Scientist: Here are the two chains we're discussing, each numbered sequentially. The target is a hemerythrin-like domain-containing protein from Pleosporomycetidae.
Target sequence: MATSTVTVDNAVASTKPPKPSSEHIWETGPMQLIPTPTYQTGQTDPFTNAASEMALVHNCIIRAINTIYHQAPLVTPSDYKSFTSYCLATYEGLEAHHNGEEEHFFPEVERLTGITDIMSTNISQHAAFHTAFDAWGNWLKAVKSGDKTFDGKQCVRIMDQFMAPLATHLADEIPTLLALAEYADKIDIQAILKAEAEQVMAKMSKTTQLPLILLNHDTTFEGGIHRFPPLPGPVIWVLREAFGRWNADWWKFAACGFDGRPKALYAS
Starting nanobody sequence: EVQLVESGGGLVQTGDSLRLSCAASGSLSDDYFTAWFRQAPGKQRELVARVDDGGSIDYADFAKVRFTISRDTAKQTVYLQMSSLRPEDTAVYYCAVRNGNHIYWGQGTQVTVSS

Folding the sequences together gives this model.
């Protein structure tokens, strides 16, 4: 049996929170990262686990949007194509996430509980940002097709119309999932979430939307306690290192590097 | 299923040392780590130190100089040696294990450092 011990030399001085580095400005906003319920409470029941996994998915999206928000005004013409593609991957990833919820997750919860409006607040919240979010996607598609030229101020202006209601929705879904524990005798929430995630991942492009999620997952978040996505290490390696390399120039704008750790923003 | 029991907390004076233990029961997979976290009154839980199944260790910045994590893999026990304790180290210290895709938390052990 091997044992190991590490010795350290220098005094640790401060309990005050460190200020965010300029390298990780996306960590402090404009959209706030969501603490996972399991980290906050120490609970590991199935509903806490499901809500925590949802918070981790939401944080990938939040980091992606924050990286876009900070970089869009600073991107130069040589990078317009790759940045537009990064933005579109983000738009399509969030669209796929919410479509999976409305097509699979919410209906299954309604079916098993017998309560047809149990997820109605979440559906209403999707609607609250939907028009502005689709305007962003349509603008990005027009830029990609050459019908419009990328404009960083325009990108931010459109994002300002959906970010607040989106942030509210992404945060509010977490306690909604926790509250489903009232129906624990009727639903296996982790099985429902797993099935929905598998259907969504099967539809996602392995070279665009999946790397978007992976390269915006910070493996050091909350002390690095989380295994996310909940896949074997070799599978994560293939998704990140092999499929992610297909469009590597897009991921220079992402929050994290191929090692899963935070990196400096490329356009700064 | 893994159960964690922390021990070794208590009331100590500034400058004292203290050794925390975290004993894990149950089977650990090939893909696990053990970590110490702490939570001071009115503050968020924060990482102190962690060690993975391969022996790789990571410390929070405040812990790098004064704290040492070690483990006895045969006993499935991890230790946190804390030296030169200060009042700001006062917190409930939690052991956590990630075993595959599951996180397990201990109940916590109180460390109180008086001036």
């Amino acid at each position: 049996m091997a044992t190991s011990t590490v010795t350290v030399d220098n005094a640790v001085a401060s309990t005050k929170p460190p200020k965010p580095s300029s390298e990780h400005i996306w960590e402090t906003g404009p959209m706030q990262l969501i603490p996972t319920p399991t980290y906050q409470t120490g609970q590991t029941d199935p509903f806490t686990n499901a809500a925590s996994e949802m918070a981790l998915v939401h944080n990938c999206i939040i980091r992606a949007i924050n990286t876009i928000y900070h970089q869009a005004p600073l991107v130069t013409p040589s990078d317009y194509k790759s940045f537009t593609s990064y933005c579109l991957a983000t738009y399509e990833g969030l669209e796929a996430h919410h479509n999976g919820e409305e097509e699979h997750f919410f209906p299954e919860v309604e079916r098993l509980t017998g309560i047809t409006d149990i997820m109605s607040t979440n559906i209403s919240q999707h609607a609250a940002f939907h028009t502005a979010f689709d305007a962003w996607g349509n603008w990005l598609k027009a830029v990609k097709s050459g019908d419009k030229t990328f404009d960083g101020k325009q990108c931010v202006r459109i994002m300002d119309q959906f970010m607040a209601p989106l942030a509210t929705h992404l945060a509010d879904e977490i306690p909604t999932l926790l509250a489903l524990a009232e129906y624990a005798d009727k639903i296996d929430i982790q099985a429902i979430l797993k099935a929905e995630a598998e259907q969504v991942m099967a539809k996602m492009s392995k070279t665009t939307q999946l790397p978007l999620i992976l390269l915006n997952h910070d493996t050091t978040f909350e002390g690095g306690i989380h295994r996310f996505p909940p896949l074997p290490g070799p599978v994560i390696w293939v998704l990140r290192e092999a499929f992610g390399r297909w469009n590597a120039d897009w991921w220079k704008f992402a929050a994290c590097g191929f090692d899963g750790r935070p990196k400096a923003l490329y356009a700064s | 299923e893994v159960q964690l029991v922390e021990s070794g907390g208590g009331l100590v004076q500034t400058g004292d040392s203290l050794r925390l233990s975290c004993a894990a029961s149950g089977s650990l997979s090939d893909d696990y780590f053990t970590a110490w976290f702490r939570q001071a009154p009115g503050k968020q839980r924060e990482l102190v130190a962690r060690v993975d199944d391969g022996g790789s260790i990571d410390y929070a910045d405040f812990a790098k100089v004064r704290f040492t994590i070690s483990r006895d893999t045969a006993k499935q026990t991890v230790y946190l040696q804390m030296s030169s304790l200060r009042p700001e180290d006062t917190a409930v210290y939690y052991c956590a294990v990630r075993n595959g895709n599951h996180i397990y938390w201990g109940q916590g052990t109180q460390v109180t450092v008086s001036s």

Scientist: Where does the nanobody sit on the target?

Colleague: Mostly on a loop running from Gly223 to Pro230, and beside Tyr39, which is in a helix. Every structure and every outcome here is computed; nothing has been measured. In the starting model, the binder's framework residues Phe37, Arg45, Leu47 and Trp105 cover the target's Tyr39 and Gly223 area. CDR1 supplies Asp31, which forms a salt bridge with the target's Arg227, and Phe33, which lies against Gly224 and Ile225. Arg50 in CDR2 and Arg98, Asn101 and Ile103 in CDR3 complete the contact. The starting design is the first current lead.

Scientist: Begin with CDR2. What does leucine in place of Arg50 do?

Colleague: It is predicted to be strongly damaging, so the current lead stays as it is. Arg50's side chain hydrogen-bonds to the backbone of the target's Gly223, although it also sits near a like charge, Arg261. With leucine, the model no longer settles on a dependable placement. A likely reason is that leucine's nonpolar side chain cannot make that hydrogen bond.

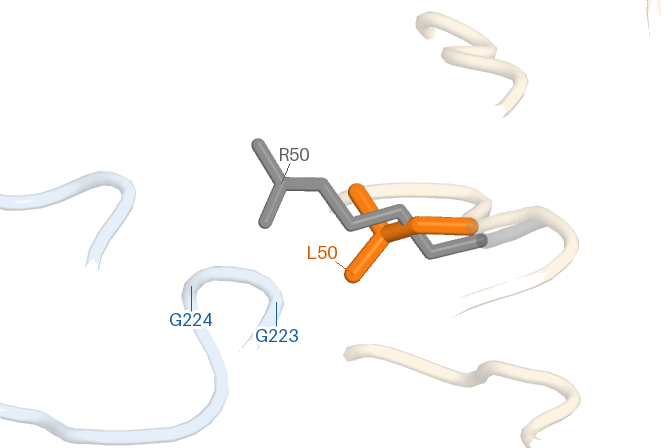
Leucine (orange) in place of Arg50 (gray), laid onto the earlier design's pose, near the target's Gly223 and Gly224 (blue). The close-ups each come from a single predicted structure, whose polar contacts are dashed; only those that persist from model to model count as bonds in the text.

Scientist: And in CDR3, tyrosine in place of Arg98?

Colleague: Strongly damaging, according to the predictions, and not carried forward. Arg98 rests against the target's Ile225 and Arg227 in the current lead. Arginine next to arginine looks unfavorable, so losing the charge might have seemed helpful, yet the variant has no reliable pose. Perhaps the long, flexible arginine chain fits here in a way that a rigid aromatic ring does not.

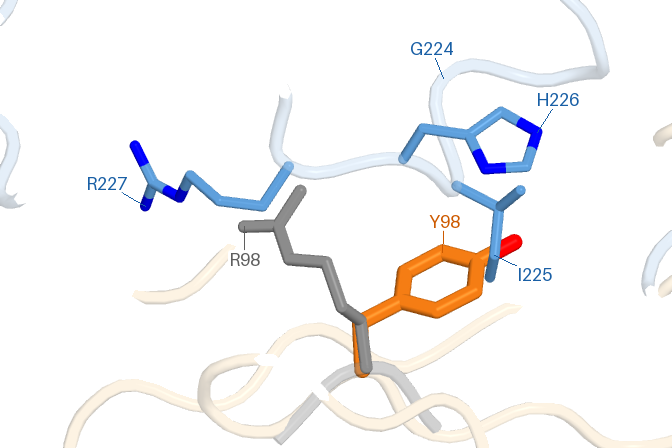
Tyrosine in place of Arg98, laid onto the earlier design's pose, with the target's Gly224, Ile225, His226 and Arg227.

Scientist: Next, tyrosine in place of Ile103, also in CDR3.

Colleague: This one is predicted to be strongly damaging as well, and the current lead is kept. Ile103 makes a small hydrophobic contact with the target's Ile225. Tyrosine is bulkier and carries a polar hydroxyl, which may suit that spot poorly; the model finds no trustworthy arrangement for it.

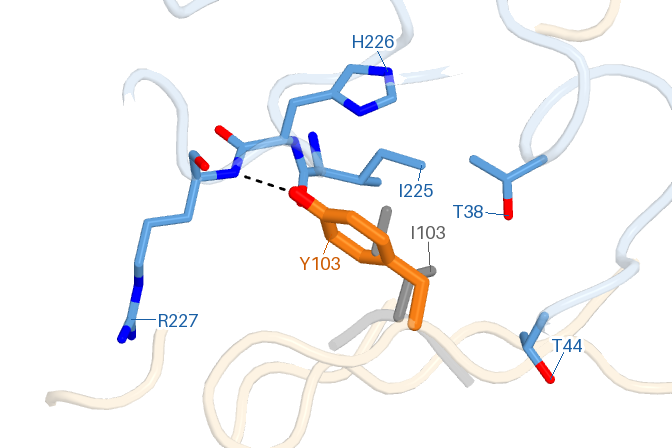
Tyrosine in place of Ile103, with the target's Thr38, Thr44, Ile225, His226 and Arg227.

Scientist: Back to position 50. How does isoleucine in place of Arg50 fare?

Colleague: The substitution is predicted to be strongly damaging, and it is dropped. The contact at stake is again the side-chain hydrogen bond to the backbone of Gly223. Isoleucine, like leucine, is nonpolar and cannot replace it, which probably contributes to the loss of a well-defined pose.

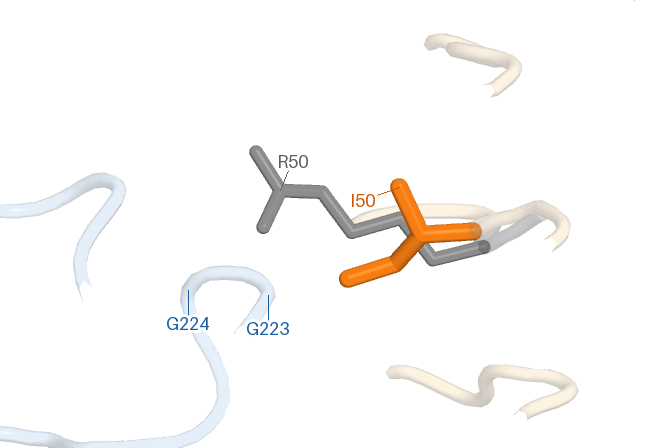
Isoleucine in place of Arg50, laid onto the earlier design's pose, with the target's Gly223 and Gly224.

Scientist: What about proline in place of Arg50?

Colleague: Strongly damaging again, in the predictions, so Arg50 remains. Proline's side chain also lacks any group to hydrogen-bond with Gly223, and the complex is not modelled with any certainty.

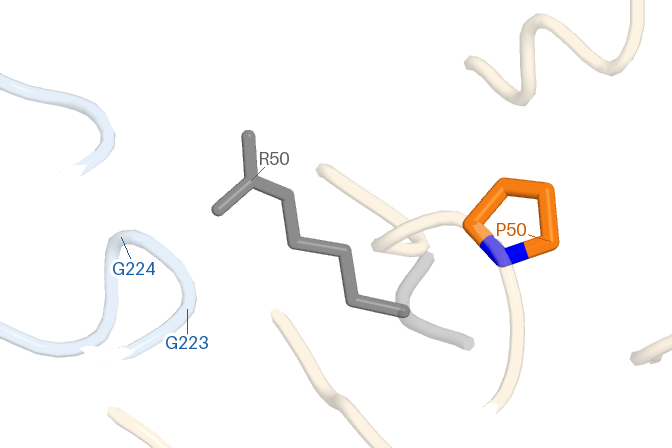
Proline in place of Arg50, laid onto the earlier design's pose, with the target's Gly223 and Gly224.

Scientist: In CDR1, consider tyrosine in place of Asp31.

Colleague: It is predicted to be strongly damaging, and the current lead does not change. Asp31 is the negative partner in the salt bridge with the target's Arg227. Tyrosine is uncharged at neutral pH, so that pairing cannot form, a plausible reason why no firm pose emerges.

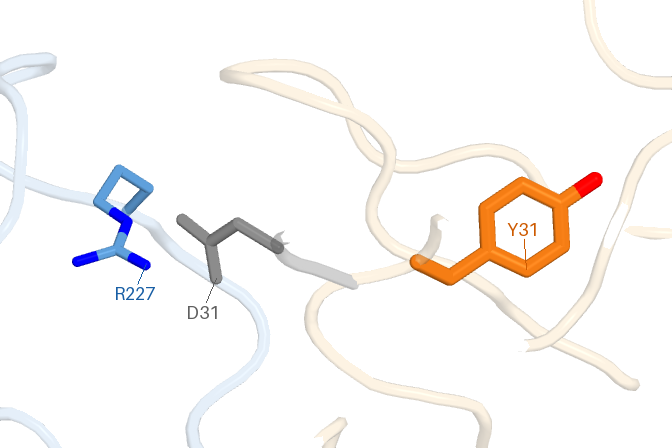
Tyrosine in place of Asp31, laid onto the earlier design's pose, with the target's Arg227.

Scientist: Does histidine in place of Arg98 behave differently from tyrosine there?

Colleague: No, it too is predicted to be strongly damaging and is set aside. Arg98 gives up its contacts with the target's Ile225 and Arg227, and the variant's position on the target is left unresolved. Histidine has a shorter side chain with a ring, so it also lacks arginine's reach and flexibility.

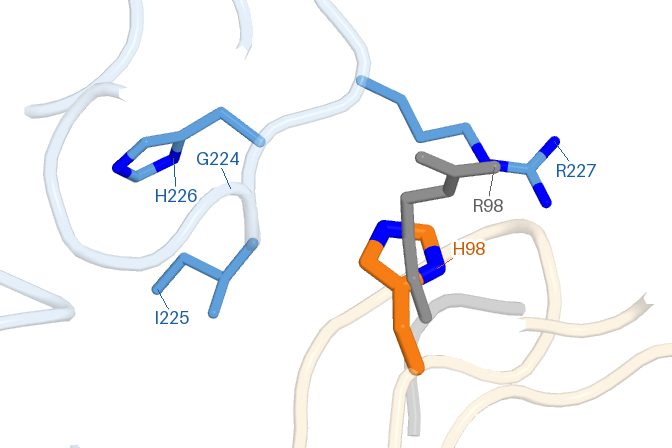
Histidine in place of Arg98, with the target's Gly224, Ile225, His226 and Arg227.

Scientist: Now tyrosine in place of Asn101, in CDR3.

Colleague: That substitution is predicted to be advantageous, and the variant becomes the current lead. Asn101 touches only the target's Pro230. Tyr101 lies against Arg227, Pro230 and Leu231, and its side chain hydrogen-bonds to the backbone of Leu231. The larger aromatic surface probably suits this proline-containing stretch, though the whole pose also shifts.

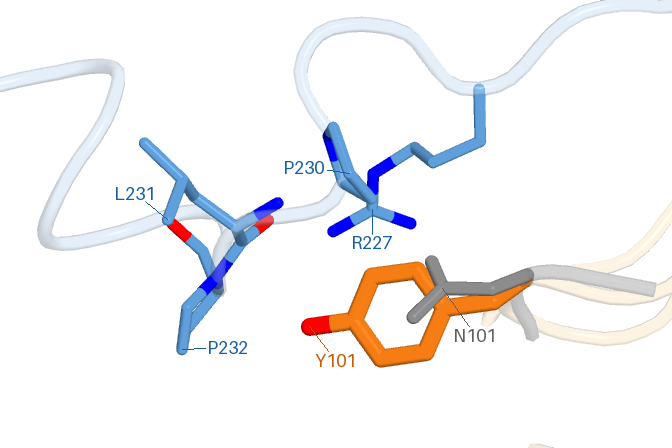
Tyrosine in place of Asn101, with the target's Arg227, Pro230, Leu231 and Pro232.

Scientist: With Tyr101 in place, what does leucine in place of Ile57 do in CDR2?

Colleague: It is predicted to be tolerated, with essentially no change, so the current lead keeps Ile57. Neither side chain holds a steady contact with the target, which fits the neutral result. The pose moves, and Arg98 gains a side-chain hydrogen bond to the backbone of Gly224, but that brings no clear predicted benefit.

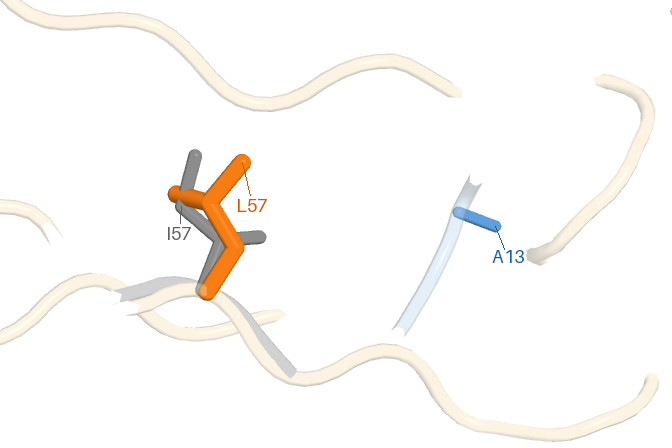
Leucine in place of Ile57, with the old binder laid onto the new pose and the target's Ala13 drawn.

Scientist: Then phenylalanine in place of Gly100, in CDR3.

Colleague: Advantageous, by the predictions, and it is carried forward alongside Tyr101. The new side chain itself explains little: like Gly100, Phe100 only grazes the target's Arg227. The changes are elsewhere. As the pose shifts, the salt bridge to Arg227 passes from Asp31 to Asp53 in CDR2, and Arg98's side chain gains hydrogen bonds to the backbone of Gly224 and Ile225. The benefit may come from this rearrangement.

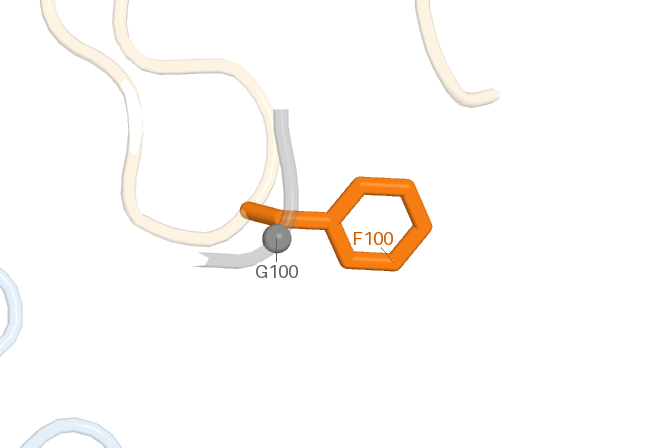
Phenylalanine in place of Gly100, with no target residue close enough to be drawn.

Scientist: On this current lead, how about valine in place of Ile57?

Colleague: It is predicted to be strongly damaging and is not kept. Ile57 now makes slight contact with the target's Asp9, and the valine variant has no convincing pose. Valine is only a little smaller than isoleucine, so the contacts do not really explain so large an effect.

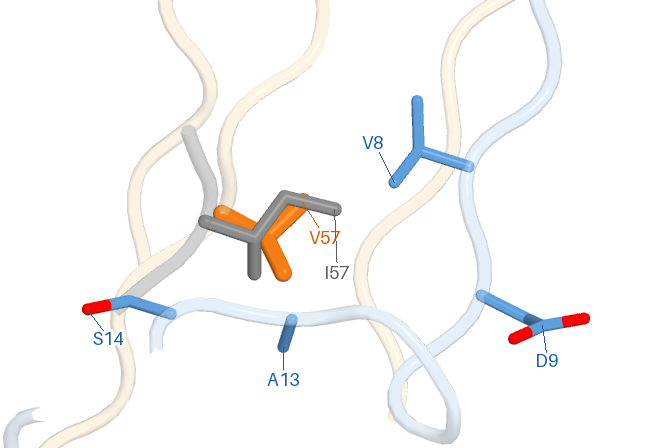
Valine in place of Ile57, laid onto the earlier design's pose, with the target's Val8, Asp9, Ala13 and Ser14.

Scientist: Does proline in place of Arg50 look any different on the current lead?

Colleague: The prediction is the same as before, strongly damaging, and Arg50 stays. Here Arg50 both hydrogen-bonds to the backbone of Gly223 and lies against that residue, still with the target's Arg261 nearby. Proline cannot supply the side-chain hydrogen bond, and confidence in the pose is lost once more.

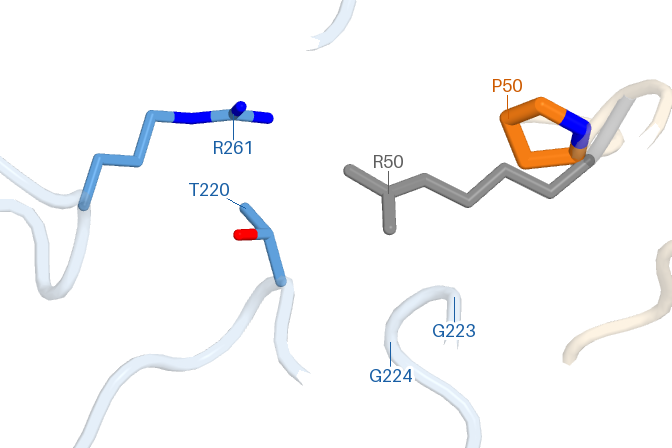
Proline in place of Arg50, laid onto the earlier design's pose, with the target's Thr220, Gly223, Gly224 and Arg261.

Scientist: And leucine in place of Ile57, now that Phe100 is present?

Colleague: This time it is predicted to be strongly damaging, and the current lead is unchanged. The same substitution was neutral before Phe100 arrived, so its effect depends on the surrounding design. Ile57 has only a light contact with Asp9 to lose, which does not account for the model's failure to find a stable pose.

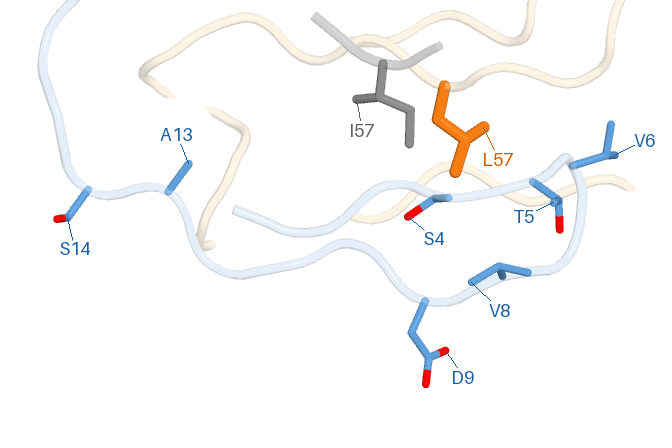
Leucine in place of Ile57, with the target's Ser4, Thr5, Val6, Val8, Asp9, Ala13 and Ser14.

Scientist: In CDR1, what follows from leucine in place of Phe33?

Colleague: An advantageous result is predicted, and Leu33 joins the current lead. Yet the local contact shrinks: Phe33 lies firmly against the target's Gly224 and Ile225, while Leu33 merely brushes them. The pose shifts too, but the listed contacts do not show where the gain comes from.

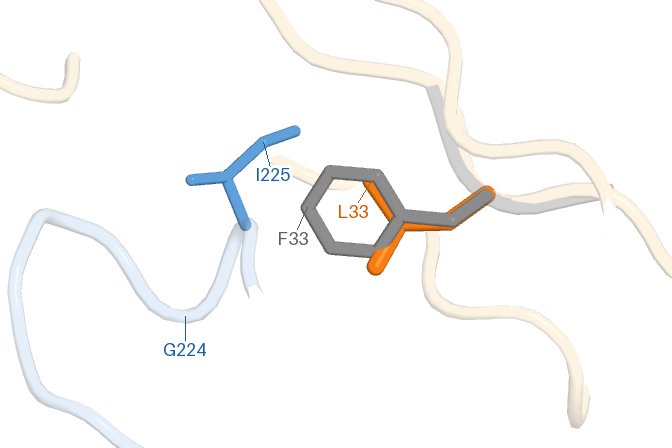
Leucine in place of Phe33, with the old binder laid onto the new pose and the target's Gly224 and Ile225 drawn.

Scientist: Position 101 again: glycine in place of Tyr101?

Colleague: The change is predicted to be damaging, though less severely than many others here, and Tyr101 is retained. Tyr101 covers the target's Arg227 and Pro230; Gly101 only skims Arg227. With the shifted pose, the Asp53 salt bridge to Arg227 and Arg98's hydrogen bond to the backbone of Gly224 also disappear. Having no side chain, glycine probably leaves this part of the loop uncovered.

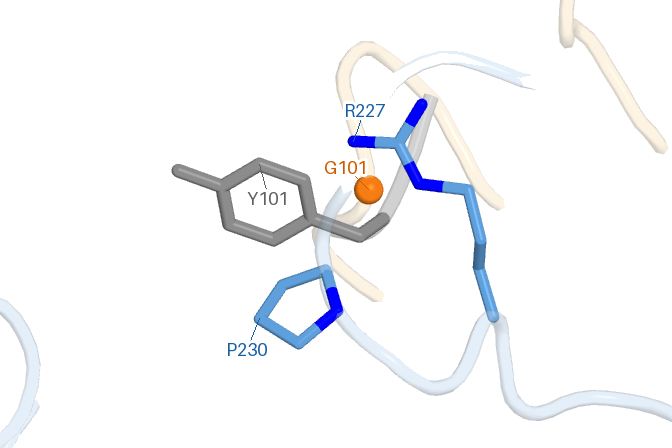
Glycine in place of Tyr101, with the target's Arg227 and Pro230.

Scientist: What of its CDR3 neighbor, valine in place of Asn99?

Colleague: It is predicted to be advantageous, and the variant becomes the current lead. Neither Asn99 nor Val99 steadily touches the target, so any effect must be indirect. In the new pose Phe100 reaches the target's Pro230 and Pro232, while Tyr101 gives up its contact with Arg227. Better burial of Phe100 may outweigh that loss.

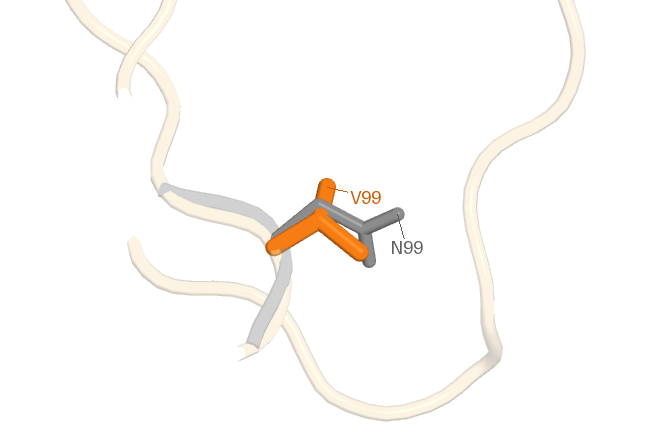
Valine in place of Asn99, with the old binder laid onto the new pose and no target residue close enough to be drawn.

Scientist: So which design comes out best overall?

Colleague: This one, carrying Leu33, Val99, Phe100 and Tyr101. It is predicted to be strongly advantageous relative to the start, and its modelled interface is confident.
Final nanobody sequence: EVQLVESGGGLVQTGDSLRLSCAASGSLSDDYLTAWFRQAPGKQRELVARVDDGGSIDYADFAKVRFTISRDTAKQTVYLQMSSLRPEDTAVYYCAVRVFYHIYWGQGTQVTVSS

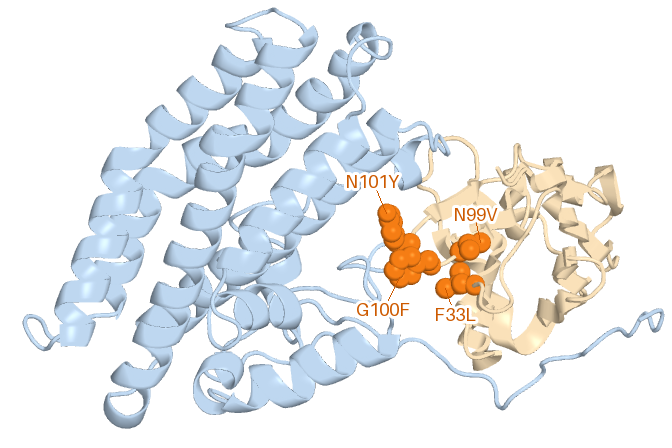
The whole final complex, with the target in pale blue, the binder in pale orange and the side chains that differ from the start as orange spheres.

Scientist: What does this target want from a binder?

Colleague: The predictions favor arginine at position 50, where its side chain can hydrogen-bond to the backbone of Gly223; leucine, isoleucine and proline all fail there. They also favor arginine at 98. In the final model it hydrogen-bonds to the backbone of Ile225 and His226, which may offset its closeness to the target's Arg227.

Scientist: And Arg227 itself?

Colleague: It appears to want an acidic partner. Asp31 fills that role at first and Asp53 in the final model, although position 53 is never varied. Around Pro230, Leu231 and Pro232, large aromatic side chains at 100 and 101 are favored. Tyrosine at 101 does better than either asparagine or glycine.

Scientist: What should be avoided?

Colleague: Nonpolar replacements at 50, ring side chains at 98, and tyrosine at 103, where isoleucine meets Ile225. Ile57 is best left alone once Phe100 is present, because even leucine and valine are predicted to be damaging there. Leucine at 33 and valine at 99 are favored, but their benefit is indirect or unexplained, so they are weaker general rules. The framework contacts from Phe37, Arg45, Leu47 and Trp105 to the Tyr39 and Gly223 area persist throughout the start and final models, but no substitution tests them.